# Fitting a minibinder to a Deinococcus sigma-70 region 2 protein

A phenylalanine near the beginning of the target chain sits surrounded by side chains from the binder's third helix. The target is an RNA polymerase sigma-70 region 2 domain-containing protein from Deinococcus, and its partner is an 80-residue minibinder.

Target sequence: MEQDLRDIFRDPSSDQALQDSAILLQGLADGDEAALCLLHRQYAGQLLTLAMRQGLSNPEQAVEDAFMLMYRSAGCFTRCALEPSIWIIGMAFWHFRRMRSDSVGSP

Starting binder: QSEFEELREKALSKAKKLKSKKDLTKAMDEFQDKFGESMDKMMEANEDEDDEEFFEKKSKAFKYFQEVMKVFLNKIEELQ

Here is the predicted structure of the unmutated complex.
Amino acid sequence: MEQDLRDIFRDPSSDQALQDSAILLQGLADGDEAALCLLHRQYAGQLLTLAMRQGLSNPEQAVEDAFMLMYRSAGCFTRCALEPSIWIIGMAFWHFRRMRSDSVGSP
Amino acid sequence: QSEFEELREKALSKAKKLKSKKDLTKAMDEFQDKFGESMDKMMEANEDEDDEEFFEKKSKAFKYFQEVMKVFLNKIEELQ
């Protein structure tokens, strides 16, 4: 389980993986729903692992909500000069952290 | 901004001082909780997530968070 966190936060192994994600995030900023689908395919597994390690009651829904948040916020990525994975994981961590704080009253 | 930078500096200082996997793991977990609390306060103060200045602050925080996590995880791995 700690090994999964190490994989998420290890240094990027390839510049090509970073370039592909940046292209998809730029597509998201342009409103391209196909880019959203491709990002979901690439990151949903990693984000689900992160959501589960936060102890969320509905980690699958949390992942879907995180992608909706990223879709709404993609314009900010293009201004932030961050590596795509840093932005994606950071947005997801914050969202999952907030959901954990709100889980006291959840069904 | 300065709150996140202070958390970063304190966590990096702990990562340098601590020598056991157990202590490093505990300090890393504490950092995640404190950093998350600071992120929650920043987000609660700004409900408009589309605010450009606010997103820049979030992005800086994400950079600090992942920098610190990498330091802890690399040190823990080295001790294994």
């Amino acid at each position: 389980m700690e090994q999964d966190l190490r994989d998420i936060f290890r240094d990027p192994s390839s510049d090509q993986a970073l370039q592909d994600s940046a292209i998809l995030l730029q597509g998201l900023a342009d409103g391209d729903e196909a880019a959203l689908c491709l990002l979901h395919r690439q990151y949903a597994g990693q984000l689900l692992t992160l959501a589960m390690r936060q102890g969320l009651s509905n980690p699958e829904q949390a992942v879907e909500d995180a992608f909706m948040l990223m879709y709404r916020s993609a314009g900010c990525f293009t201004r932030c000069a961050l590596e795509p994975s840093i932005w994606i994981i950071g947005m997801a961590f914050w969202h999952f952290r907030r959901m954990r704080s709100d889980s006291v009253g959840s069904p | 901004q300065s709150e996140f930078e202070e958390l970063r500096e304190k966590a990096l200082s702990k990562a340098k001082k601590l020598k056991s996997k157990k202590d490093l793991t505990k300090a890393m977990d504490e950092f995640q909780d404190k950093f998350g609390e600071s992120m929650d306060k920043m987000m609660e103060a700004n409900e408009d997530e589309d605010d450009e200045e606010f997103f820049e602050k979030k992005s800086k925080a994400f950079k600090y968070f992942q920098e610190v996590m990498k330091v802890f995880l690399n040190k823990i791995e080295e001790l294994q």

All structures and binding outcomes here are computed predictions, and none has been measured. Each design makes substitutions in the working design, meaning the best binder so far.

## Design 1: Met69Tyr/Glu77Lys

Problem: Does Met69Tyr/Glu77Lys, in helix 3, bind the target more tightly than the starting binder?

Solution: No, predicted binding is weaker. Originally, Met69 rests against target Phe9 and Glu77 forms a salt bridge with target Arg10. The variant cannot be placed reliably on the target. A bulkier ring or a reversed charge could be responsible, but the two effects cannot be separated. The starting binder remains the working design.

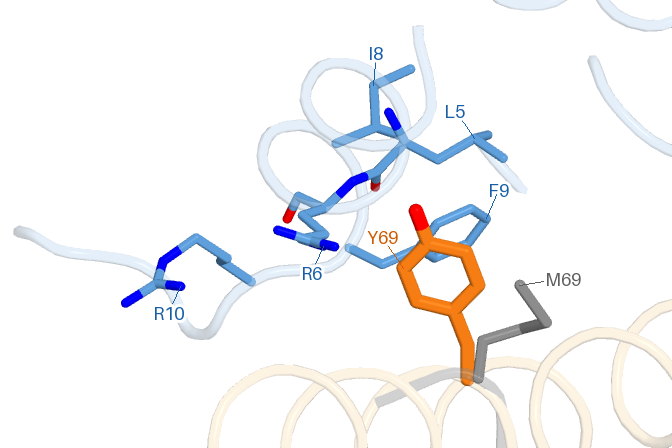
Met69Tyr is overlaid on the earlier pose, with the old side chain gray, the new one orange, and target Leu5, Arg6, Ile8, Phe9 and Arg10 blue. Each close-up shows one of several predicted models, with close polar atoms joined by dashes; the discussion ignores those that don't recur across predictions.

## Design 2: Gln32Glu

Problem: Would you expect Gln32Glu, in helix 2, to loosen the binder's hold?

Solution: No, it is predicted to tighten it. Gln32 only grazes target Phe93. Glu32 packs against target Phe93 and Arg53, forms a salt bridge with that arginine, and hydrogen bonds to target Gln54. Glutamate is about the size of glutamine, so the gain probably comes from its negative charge. Glu32 joins the working design.

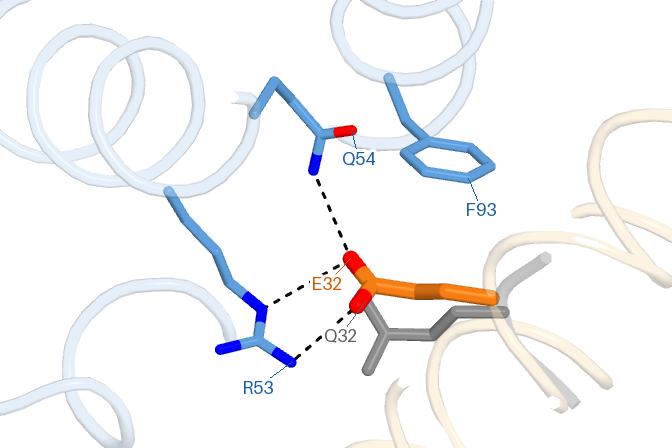
Gln32Glu is shown with target Arg53, Gln54 and Phe93.

## Design 3: Glu32Arg

Problem: After Glu32Arg, how well does the binder bind?

Solution: Much less well, by prediction. Where Glu32 engages target Arg53, Gln54 and Phe93, the arginine variant has no dependable placement. A longer, positive side chain would forfeit the salt bridge and likely repel the target's arginine. Glu32 stays.

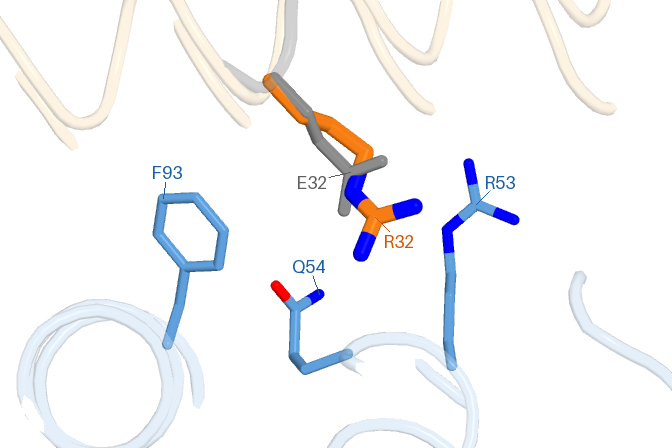
Glu32Arg is overlaid on the earlier pose beside target Arg53, Gln54 and Phe93.

## Design 4: Lys70Leu

Problem: If Lys70Leu goes into helix 3, is the complex more or less stable?

Solution: The modelled complex is less stable. Lys70 both lies against target Phe9 and hydrogen bonds to its backbone. Leucine keeps the packing, but its side chain cannot donate a hydrogen bond, which may explain the loss. Lys70 is retained.

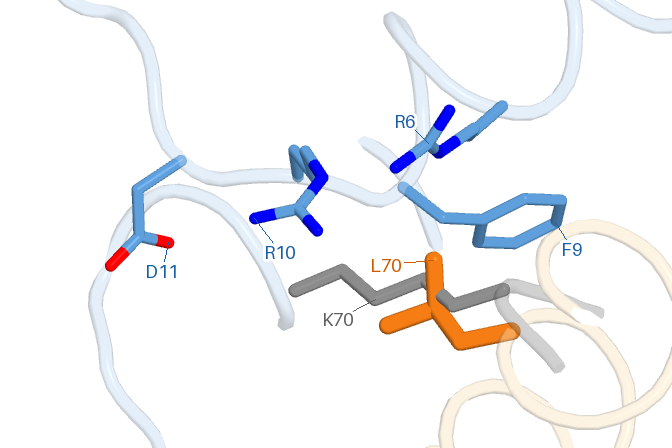
Lys70Leu is shown with target Arg6, Phe9, Arg10 and Asp11.

## Design 5: Leu73Arg

Problem: How does Leu73Arg, in helix 3, stack up against the working design?

Solution: It falls behind on predicted binding. Leu73 touches target Leu5, Arg6 and Phe9. Arg73 loses the phenylalanine, and binder Lys63 also parts from target Leu82. A long, positive side chain probably sits poorly between the target's leucine and arginine, and the substitution is dropped.

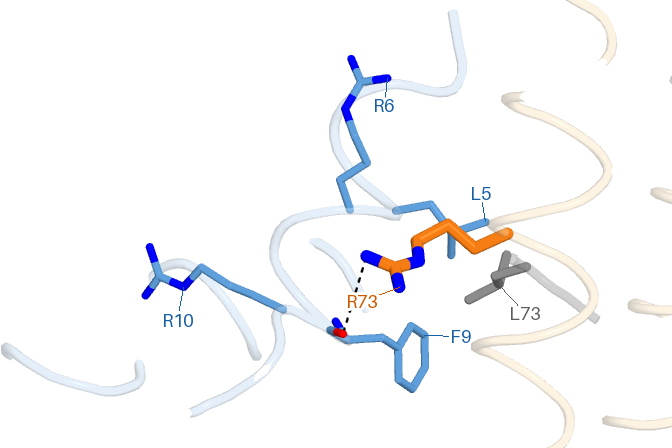
Leu73Arg is shown with target Leu5, Arg6, Phe9 and Arg10.

## Design 6: Phe62Lys

Problem: Does Phe62Lys, in helix 3, bind more tightly than the working design?

Solution: No, computed binding is far weaker. The Phe62 ring lies across target Trp87, Gly90 and Met91, where glycine's lack of a side chain leaves room. Lys62 touches only target Leu82 and Gly90, and binder Lys63 loses target Ile86. A flexible, charged chain seems a poor replacement for a flat ring on this nonpolar patch. Phe62 stays.

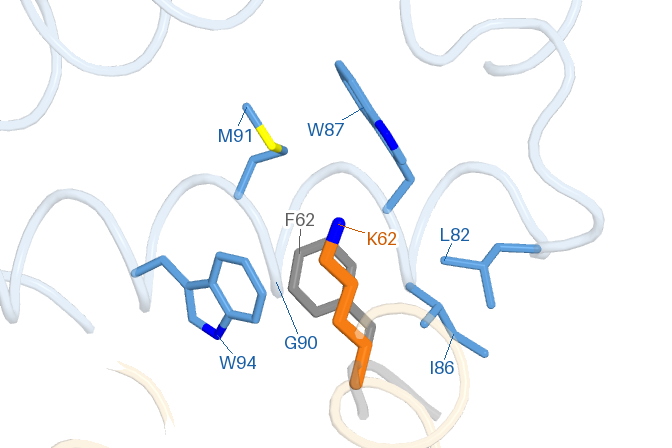
Phe62Lys is shown with target Leu82, Ile86, Trp87, Gly90, Met91 and Trp94.

## Design 7: Phe65Leu

Problem: Would you expect Phe65Leu, in helix 3, to loosen the hold on the target?

Solution: No, the predicted hold is essentially unchanged. Phe65 spans target Phe9 and Phe93, whereas leucine reaches only the latter. Elsewhere, binder Lys58 gains contact with target Cys76. A smaller hydrophobic side chain appears adequate here, but with no advantage it is not carried forward.

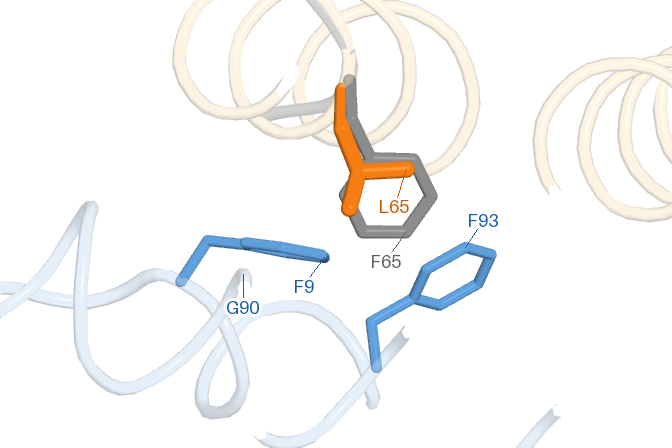
Phe65Leu is shown with target Phe9, Gly90 and Phe93.

## Design 8: Met28Gln

Problem: How well does the binder bind after Met28Gln, in helix 2?

Solution: It is expected to bind less well. Both methionine and the more polar glutamine only brush target Arg53, so the local contacts do not explain the result. Binder Lys63 loses its contact with target Leu82, though the connection is unclear. Met28 is kept.

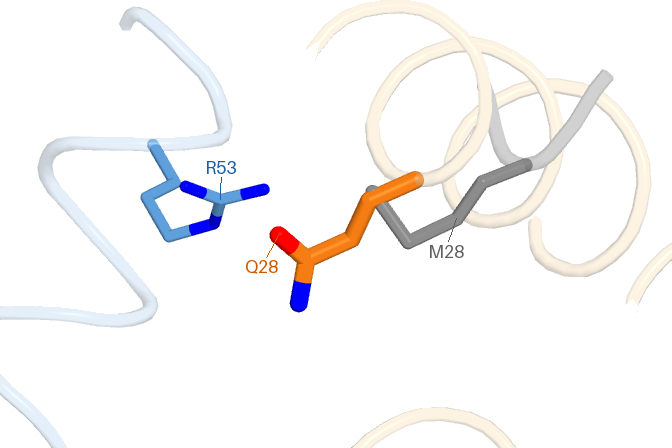
Met28Gln is shown with target Arg53.

## Design 9: Glu32Gln/Lys63Glu

Problem: With Glu32Gln/Lys63Glu, in helices 2 and 3, is the complex more or less stable?

Solution: It is predicted to be less stable. Gln32 gives up the salt bridge to target Arg53 and merely skims target Gln54 and Phe93. Binder Asp29 loses its bridge to the same arginine. Glu63 keeps target Leu82 but loses target Ile86, whose backbone gains a hydrogen bond from binder Gln66. Design 2 suggests that neutralizing position 32 is costly, though the share due to Glu63 is unknown. Neither substitution is kept.

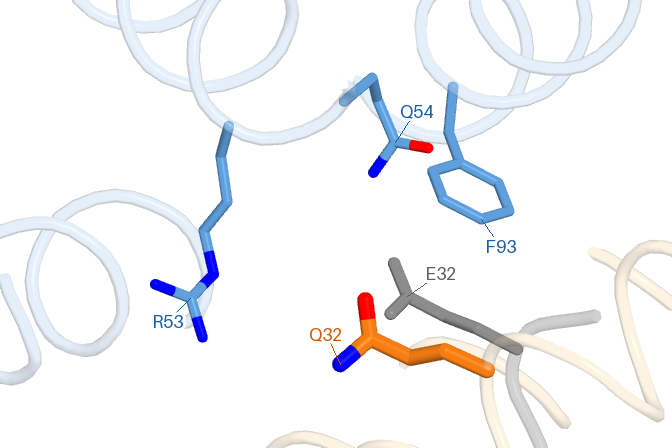
Glu32Gln is shown with target Arg53, Gln54 and Phe93.

## Design 10: Leu73Ala

Problem: How does Leu73Ala compare with the working design on binding?

Solution: It is predicted to be far ahead. Ala73 still touches target Leu5 and Arg6, although both it and binder Phe65 are now clear of target Phe9. New contacts appear further along helix 3, where binder Asn74, Ile76 and Glu77 meet target Arg6, Leu5 and Asp4, respectively. The small methyl group probably lets this end of the helix settle closer than leucine or arginine allows. Ala73 joins the working design.

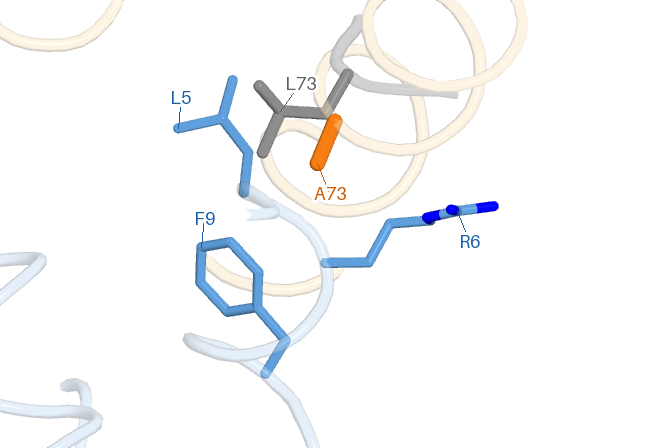
Leu73Ala is shown with target Leu5, Arg6 and Phe9.

## Design 11: Asp50Phe/Glu78Leu

Problem: Does Asp50Phe/Glu78Leu bind the target more tightly than the working design?

Solution: No, predicted binding is about the same. In the loop before helix 3, Phe50 replaces the aspartate's salt bridge to target Arg79 with packing against that residue. In helix 3, Leu78 grazes target Arg6, where glutamate has no lasting contact. The effects may be small or may cancel, and neither substitution is adopted.

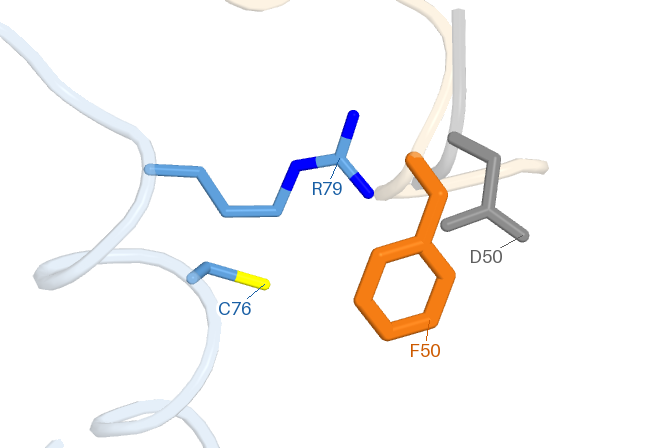
Asp50Phe is shown with target Cys76 and Arg79.

## Design 12: Glu49Gln

Problem: Would you expect Glu49Gln, in the same loop, to loosen the binder's hold?

Solution: No, the modelled hold stays much the same. Glu49 makes only marginal contact with target Arg79, and Gln49 has no consistent partner. This charge seems to contribute little, and the working design stands.

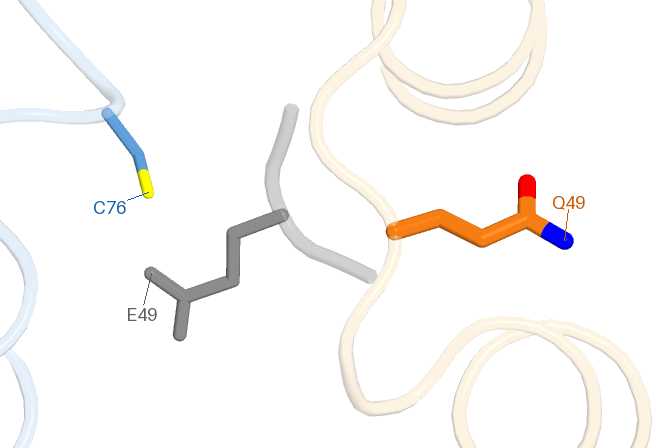
Glu49Gln is shown with target Cys76.

## Design 13: Asp50Glu/Lys58Gln

Problem: After Asp50Glu/Lys58Gln, in the loop and helix 3, how well does the binder bind?

Solution: Better than before, by prediction. Glu50 preserves the salt bridge with target Arg79 and adds a backbone hydrogen bond to it. Lys58 has no persistent contact in the working design, while Gln58 lightly touches target Cys80, Trp87 and Met91. The longer acid may ease the loop's fit, and a neutral amide may suit those nonpolar neighbours. Neither is tested alone, so the credit belongs to the pair, and both are carried forward.

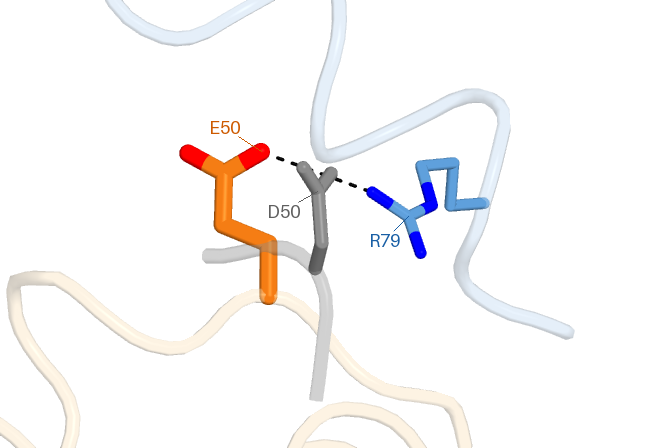
Asp50Glu is shown with target Arg79.

## Design 14: Phe55Gly/Glu77Ala

Problem: If Phe55Gly/Glu77Ala goes into helix 3, is the complex more or less stable?

Solution: The computed complex is less stable. Phe55 covers target Cys76, Arg79 and Cys80, while glycine scarcely reaches the last of these. Ala77 keeps target Arg6 and removes a like charge near target Asp4, but loses packing with target Asp4 and Leu5 and a hydrogen bond to that leucine's backbone.

Binder Glu50 also loses its backbone hydrogen bond and binder Ile76 leaves target Leu5, although binder Gln58 gains a hydrogen bond to target Trp87. Lost packing at either end of the helix could be responsible, as could glycine's flexibility. Both substitutions are dropped.

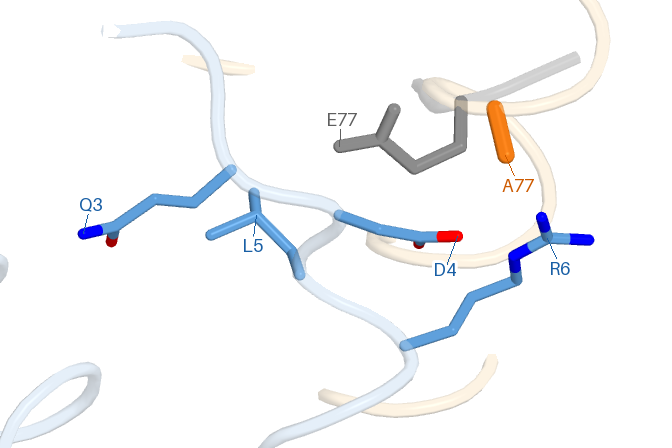
Glu77Ala is shown with target Gln3, Asp4, Leu5 and Arg6.

## Design 15: Ile76Val

Problem: How does Ile76Val, in helix 3, stack up against the working design?

Solution: The two are roughly level in predicted binding. Both branched side chains rest on target Leu5, so isoleucine's extra carbon appears dispensable. Ile76 remains.

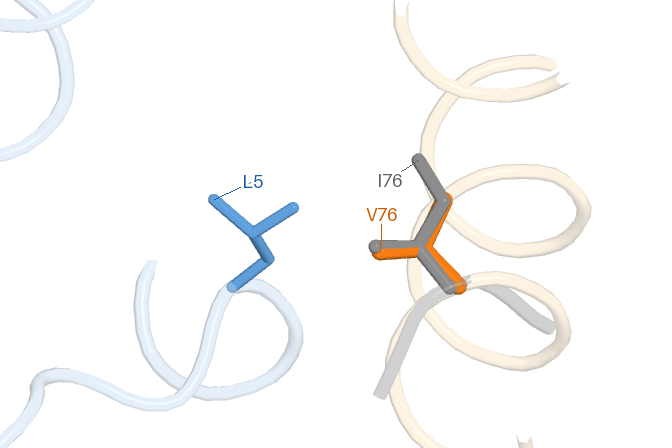
Ile76Val is shown with target Leu5.

## Design 16: Ala73Glu

Problem: Does Ala73Glu bind more tightly than the working design?

Solution: No, predicted binding is far weaker. Ala73 nestles against target Leu5 and Arg6, but glutamate finds no stable partner despite the nearby arginine. Binder Lys70, Asn74 and Ile76 also lose target Phe9, Arg6 and Leu5, respectively. Added bulk and charge probably push this stretch of helix away. Ala73 stays.

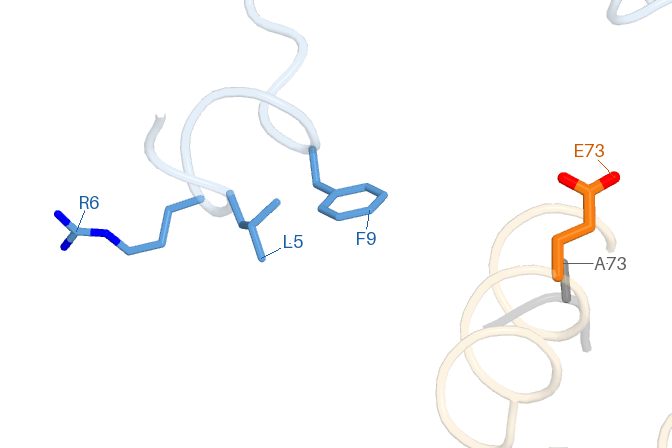
Ala73Glu is shown with target Leu5, Arg6 and Phe9.

## Design 17: Glu47Arg

Problem: Would you expect Glu47Arg, in the loop, to loosen the hold on the target?

Solution: No, the predicted hold is about the same. Glu47 makes no sustained contact, while Arg47 comes near the like charge of target Arg98. A mobile loop exposed to water may soften the repulsion. The substitution is not adopted.

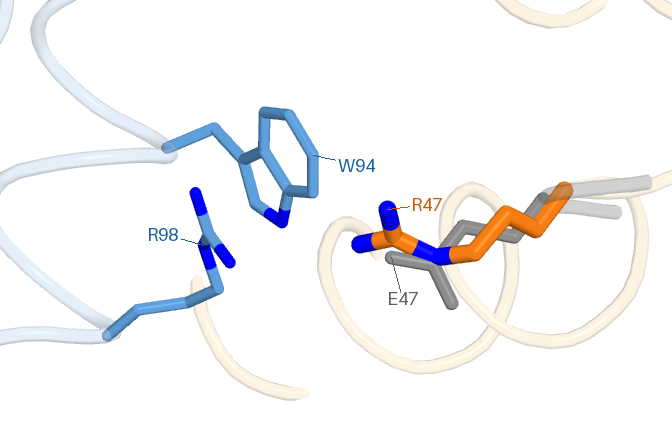
Glu47Arg is shown with target Trp94 and Arg98.

## The final binder

Design 13 is the best overall. It carries Gln32Glu/Asp50Glu/Lys58Gln/Leu73Ala, has a confidently modelled interface, and is predicted to bind far better than the starting binder.

Final sequence: QSEFEELREKALSKAKKLKSKKDLTKAMDEFEDKFGESMDKMMEANEDEEDEEFFEKQSKAFKYFQEVMKVFANKIEELQ

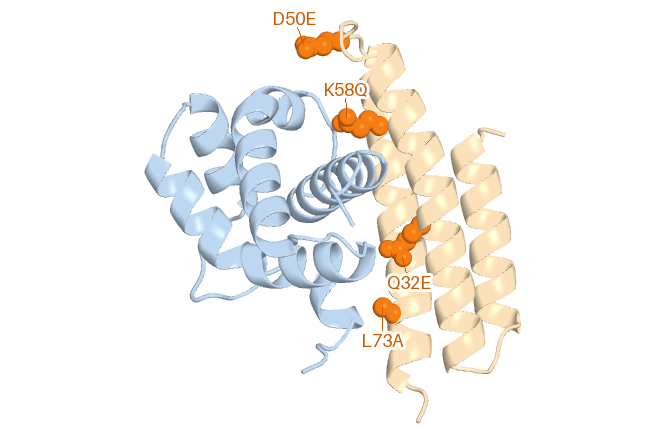
The final complex has the target in pale blue, the binder in pale orange, and side chains that differ from the start as orange spheres.

## What this target wants from a binder

The predictions favor a nonpolar centre, with binder Phe62 over target Trp87, Gly90 and Met91. Either phenylalanine or leucine serves at binder position 65, and isoleucine or valine at 76. Binder Phe55, Met69 and Glu77 also line the interface, though none is tested alone. Near the start of the target chain, the predictions prefer a small alanine at binder position 73 and lysine over leucine at 70.

Around that centre, they favor acids facing arginines: binder Glu32 at target Arg53 and, less certainly, binder Glu50 at target Arg79, accompanied by binder Gln58. They advise against glutamine at binder positions 28 and 32, and most strongly against arginine at 32, lysine at 62 and glutamate at 73, where bulky leucine and arginine also trail alanine.